Interviewer: A phenylalanine near the start of a helix stands out in this site. What protein does it belong to?

Designer: A PTS EIIB type-3 domain-containing protein from Eubacteriales, possibly just one domain of it. Every complex here is a computer model, and every binding outcome is a prediction drawn from those models, with nothing measured.

Interviewer: The target sequence is: MKIYLFCSGGFSTSLLANKMSEAYKDKGRSDVTVEAMDFGSLDSVIEEADVIVLAPQIAWAKEQVEEDYPGKKVYLLTIQEFGSMDGNMIVEKIEKGE

The starting design, a 66-residue minibinder, is: SDEELERMFRRMIRGFSEEEQEKGLRLYREILRNVGKNVDSPEEREMVMYEFMEVIVDMLRRRQRN

This is the structural model for those sequences.
Amino acid sequence: MKIYLFCSGGFSTSLLANKMSEAYKDKGRSDVTVEAMDFGSLDSVIEEADVIVLAPQIAWAKEQVEEDYPGKKVYLLTIQEFGSMDGNMIVEKIEKGE
Amino acid sequence: SDEELERMFRRMIRGFSEEEQEKGLRLYREILRNVGKNVDSPEEREMVMYEFMEVIVDMLRRRQRN
């Protein structure tokens, strides 16, 4: 399962992606990859992406991504969720299938 | 220190209304509390908080335009 966390760049995005990867490994899910990526690269990975996670800085993109790629799982993090740096909480949100 | 970071953030938002400053500071403190629980390195915590200062300021600016 391939998860892409999109943002406009920064240390916090890479840190959160690593924490999400660690949370999956702790659950025995080494088959799950989480990669931080600039939103401009979305088109290059969209066909392989199983889950799209959007940082709050690019909240404006949510509707466009849902319209362009219906059927993809898209999650928009609030500033509070992204700022928490709580990889387990975000992984639980994804695993519930919202 | 957390106090030095908050003083810096307060200076960054001084140009906003009192209501916006209070909202921004409340959000900043919530993020700081959560980062303290989930990020072990003091240096990493500081880097995250610097980035979120900008995120909050950008959020406040967008509301001013509307």

How do they meet?

Designer: That phenylalanine is the target's F11, and the binder's E44, M47, V48 and E51 gather around it from helix 3. Further along, binder F52, V55 and M59 touch target I79. Binder helix 2 runs past target Q80, G83 and S84, ending near M85. Each trial makes swaps in the template, meaning the best design so far.

Interviewer: Trial 1 changes R to N at position 65. What happens?

Designer: Predicted affinity holds steady. At this far end of helix 3, neither side chain keeps contact with the target. Binder V48 loses touch with target M85, at no apparent cost. The template stays.

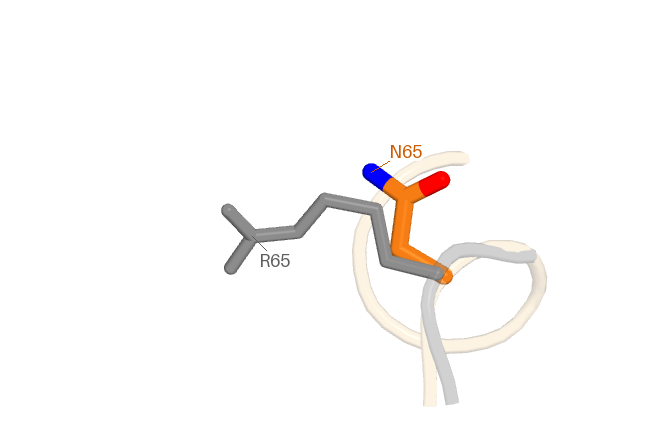
R to N at position 65, with the old side chain gray and the new one orange; target residues, blue in these close-ups, are too distant to appear. Dashes in these pictures mark polar contacts in a single prediction; the text follows the consensus of the predictions, so the two can differ.

Interviewer: And trial 2, E to R at position 43?

Designer: The complex is predicted to be about as stable as before. The charge reverses early in helix 3, but neither residue has a lasting partner on the target. The swap is not kept.

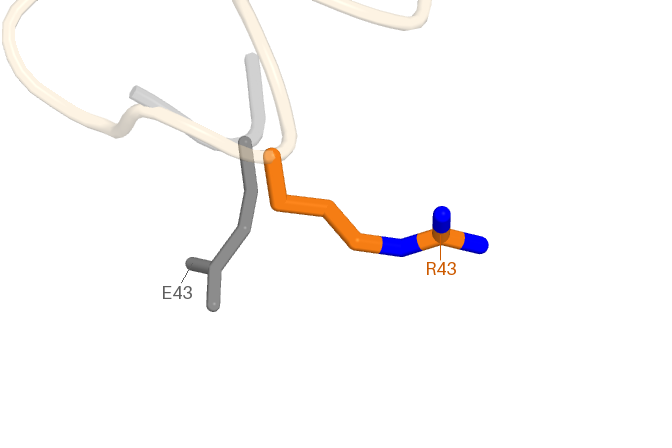
E to R at position 43, with no target residue near enough to draw.

Interviewer: Trial 3 changes V to Y at both positions 39 and 48.

Designer: That is predicted to destabilize the complex severely, so both are dropped. Loop residue V39 lies against target L15 and M85, and V48 on helix 3 against F11 and M85. With the tyrosines, the model finds no reliable binding arrangement. The rings may be too bulky for these spaces, though either could be responsible.

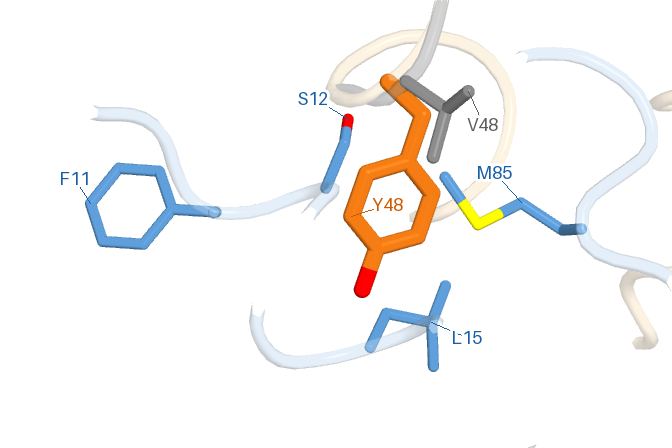
V to Y at position 48, with target F11, S12, L15 and M85.

Interviewer: What about trial 4, L to H at position 32 and M to R at position 59?

Designer: There is little change in predicted affinity, and the template stands. Position 32 on helix 2 stays clear of the target. On helix 3, R59 rests on target I79 as the methionine does, plausibly through the hydrocarbon part of its side chain. Binder V48 again loses target M85.

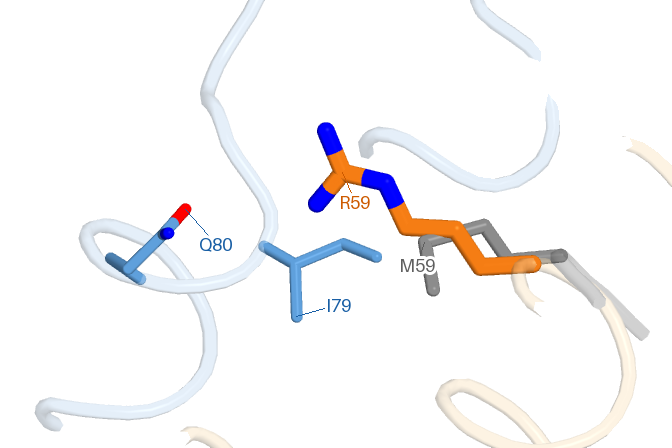
M to R at position 59, with target I79 and Q80.

Interviewer: Trial 5 combines E to Q at position 30, N to Y at position 34 and F to Q at position 52.

Designer: Predicted affinity stays level, so none is adopted. On helix 2, Q30 hydrogen-bonds to target Q80, which the glutamate only grazes, and Y34 keeps the contact with S84. On helix 3, Q52 retains target F82 and G83, gives up I79 and M85, and hydrogen-bonds to S12. The polar gains may offset the lost hydrophobic packing.

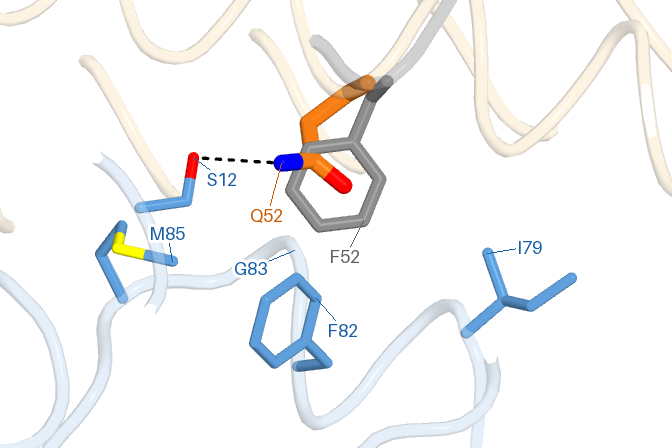
F to Q at position 52, with target S12, I79, F82, G83 and M85.

Interviewer: Trial 6 is R to M at position 62.

Designer: It is predicted to leave stability essentially unchanged. R62, late in helix 3, only brushes target Q57, and methionine makes no steady contact. That light touch seems dispensable. We keep the template.

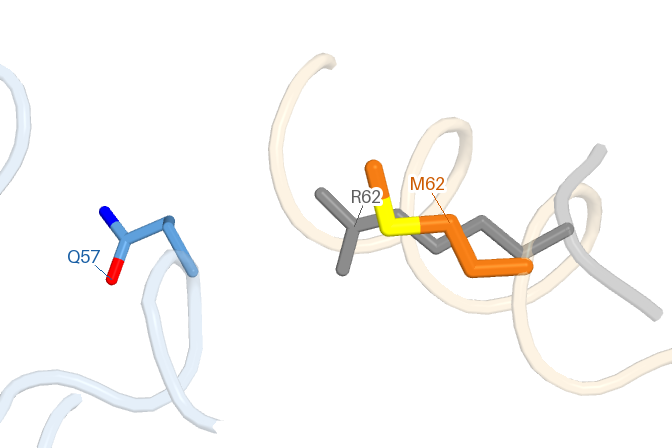
R to M at position 62, with target Q57.

Interviewer: Trial 7 changes I to V at position 31, V to L at position 35 and V to I at position 55.

Designer: Predicted affinity rises, and all three enter the template. On helix 2, the smaller V31 still sits on target G83, while L35 settles against M85, which valine hardly reaches. On helix 3, I55 keeps target Q57 and I79 and adds F82. Binder V39 loses target L15. Slightly longer hydrophobic side chains probably fill gaps, but no swap can be credited alone.

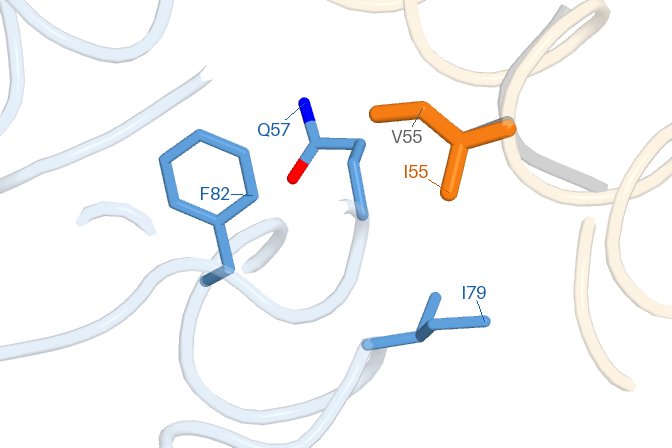
V to I at position 55, with target Q57, I79 and F82.

Interviewer: In trial 8, it is E to K at position 44, V to W at position 48 and E to N at position 51.

Designer: Predicted affinity falls steeply, and the set is discarded. All three original residues touch target F11 from helix 3. E51 also lies against G10 and hydrogen-bonds to the F11 and S12 backbone and the S12 side chain. The variant has no dependable modeled position on the target. Crowding by tryptophan or loss of the carboxylate could explain that, and the charge reversal may contribute.

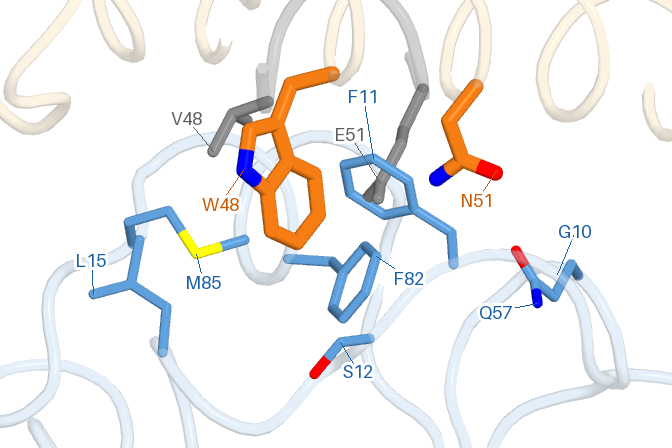
V to W at position 48 and E to N at position 51, with target G10, F11, S12, L15, Q57, F82 and M85.

Interviewer: How does trial 9 fare, with L to W at position 27 and I to T at position 55?

Designer: The pair is predicted to destabilize the complex and is not kept. W27 on helix 2 holds target I79 but loses Q80. T55 hydrogen-bonds to target Q57 but no longer packs against it, I79 or F82. Binder R62 picks up target W60. The new contacts apparently fail to repay the lost packing.

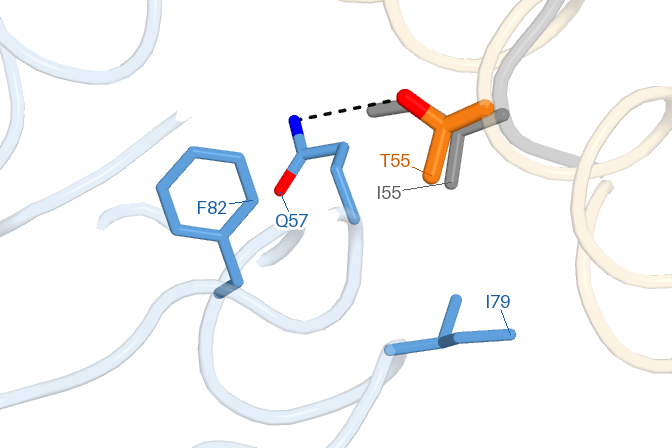
I to T at position 55, with target Q57, I79 and F82.

Interviewer: Trial 10 has E to S at position 30, E to Q at position 44 and E to D at position 51.

Designer: Predicted affinity falls, so the template remains. S30 still skims target Q80, and Q44 still touches F11. D51 preserves the hydrogen bonds, but its packing shifts from target G10 and F11 to S12. Glutamate's extra carbon may help cover F11, although the other swaps also remove negative charge.

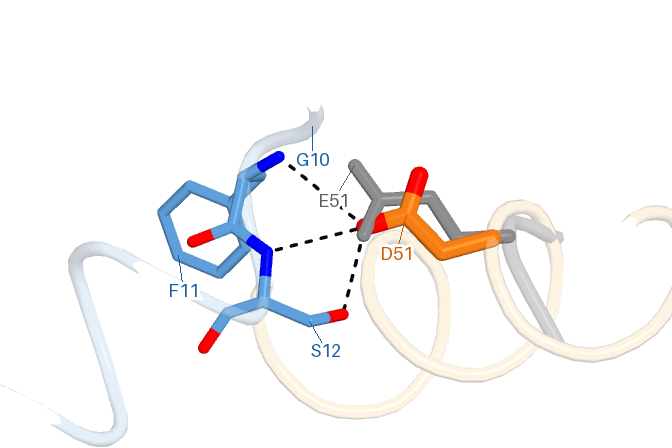
E to D at position 51, with target G10, F11 and S12.

Interviewer: Trial 11 changes F to M at position 52.

Designer: This swap is predicted to stabilize the complex greatly, and it joins the template. Both residues reach from helix 3 to target I79, F82 and G83, so the contacts alone don't explain the gain. Perhaps flexible methionine fits better than a rigid ring while remaining hydrophobic, unlike the glutamine tried earlier.

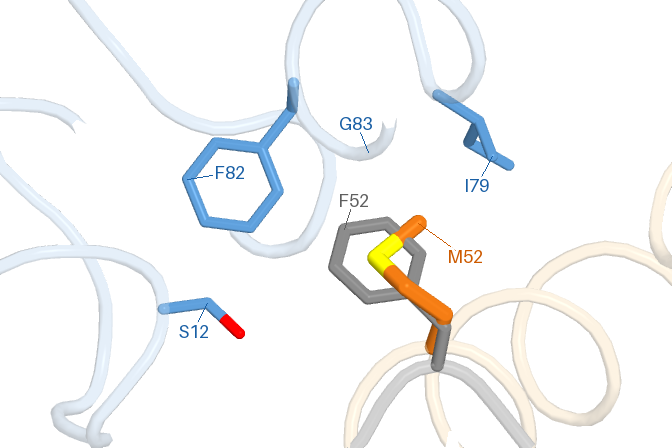
F to M at position 52, with target S12, I79, F82 and G83.

Interviewer: Trial 12 pairs L to G at position 35 with R to L at position 62.

Designer: Predicted affinity falls sharply, and neither is retained. The model cannot place this variant with confidence. Glycine removes the side chain that meets target M85 and may loosen helix 2. Since R62 only brushes target Q57 and tolerates methionine, position 35 is the likelier cause.

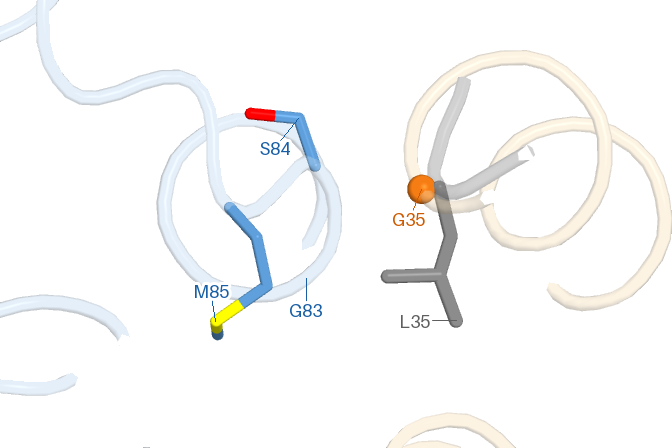
L to G at position 35, with the variant laid onto the earlier design's pose beside target G83, S84 and M85.

Interviewer: What comes of trial 13, M to Q at position 47?

Designer: Predicted affinity hardly moves, and the template keeps methionine. Glutamine is similar in length and also rests on target F11, so this helix 3 position seems to accept a polar tip.

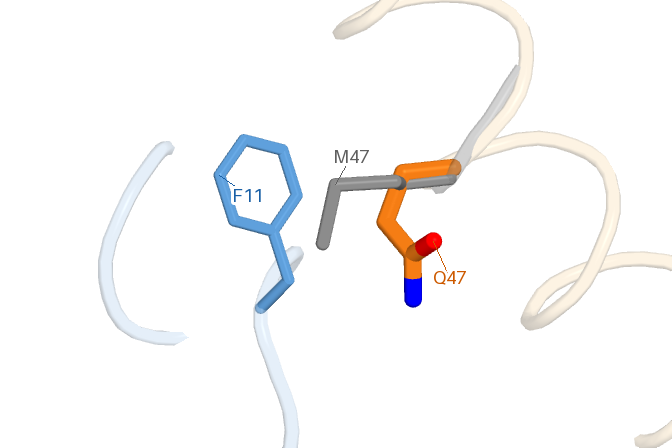
M to Q at position 47, with target F11.

Interviewer: Trial 14 is V to H at position 31.

Designer: It is predicted to destabilize the complex strongly, so valine stays. H31 keeps the contact with target G83 and adds a hydrogen bond to its backbone, but binder L27 loses target I79. Glycine lets a helix approach closely. Valine and isoleucine both fit here, whereas a polar ring may push helix 2 out of place.

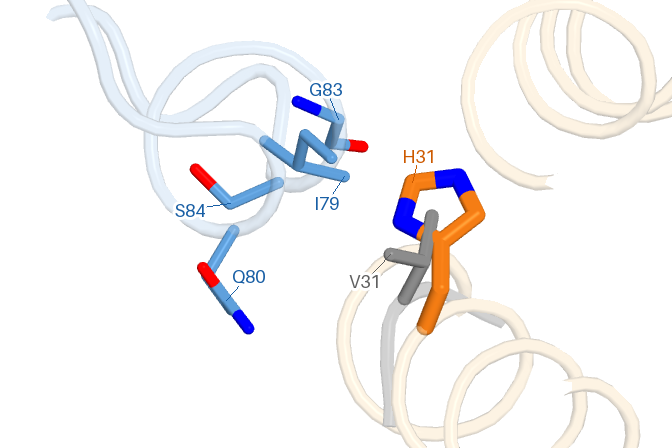
V to H at position 31, with target I79, Q80, G83 and S84.

Interviewer: Trial 15 changes E to L at position 20 and M to R at position 59.

Designer: Predicted affinity rises, and the template takes both. Position 20 on helix 2 has no steady target contact either way, and R59 touches target I79 just as methionine does. The contacts leave the gain unexplained. The same arginine appears in the neutral trial 4, but with a different partner and template, so we can't assign credit.

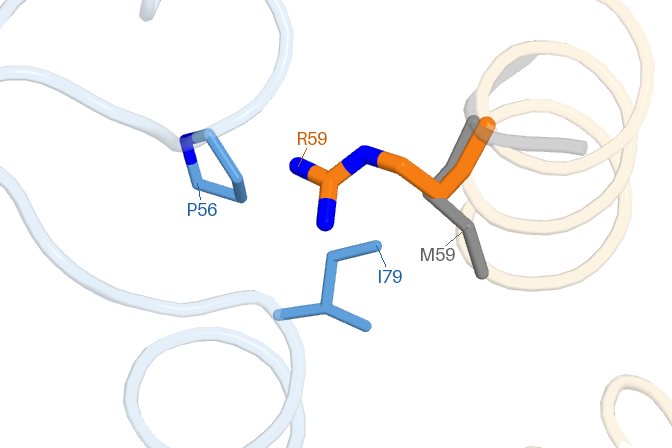
M to R at position 59, with target P56 and I79.

Interviewer: And trial 16, E to A at position 44?

Designer: Predicted affinity is about the same, and the swap is left out. Alanine still touches target F11, suggesting that this helix 3 position needs neither length nor charge.

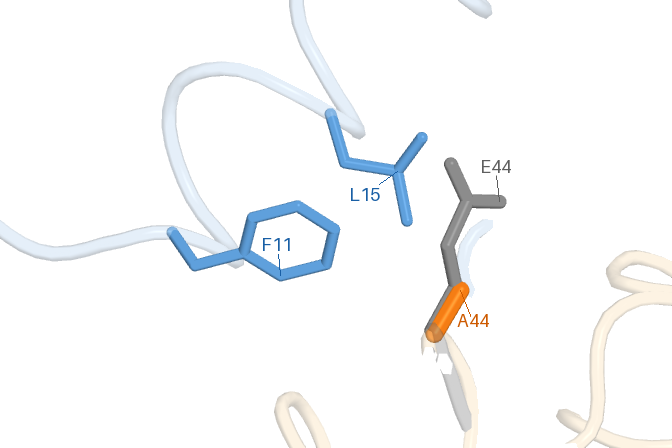
E to A at position 44, with target F11 and L15.

Interviewer: Which design is best overall?

Designer: The one from trial 15, carrying L20, V31, L35, M52, I55 and R59. Its modeled interface is confident, and its predicted affinity is far above the starting design's.

Its sequence is: SDEELERMFRRMIRGFSEELQEKGLRLYREVLRNLGKNVDSPEEREMVMYEMMEIIVDRLRRRQRN

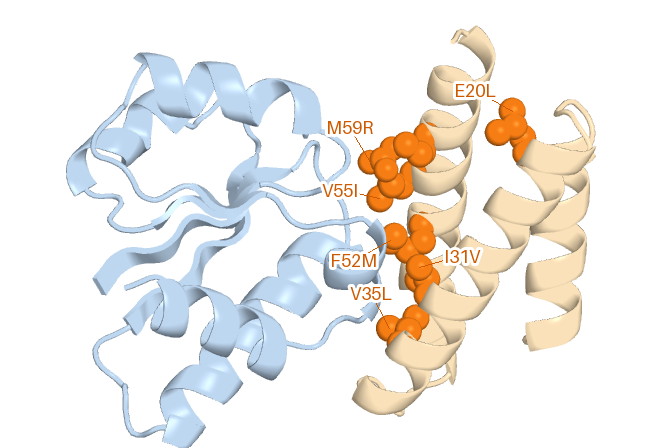
The final complex, with the target pale blue, the binder pale orange and side chains that differ from the start as orange spheres.

Interviewer: So what does this target want from a binder?

Designer: The predictions favor moderately sized hydrophobic side chains over the target's I79 to M85 stretch. The clearest case is binder M52, alongside L27, V31, L35 and I55. Around target F11, they favor keeping compact V48 and the hydrogen-bonding E51, while positions 44 and 47 are more forgiving. Binder N38 hydrogen-bonds to target K19 and the S84 backbone, but is never varied.

They argue against histidine at binder position 31. With less certainty, because the swaps come in groups, they also discourage large rings at 27, 39 and 48, glycine at 35, shorter residues at 51 and threonine at 55. In these models, an added hydrogen bond is no substitute for close packing.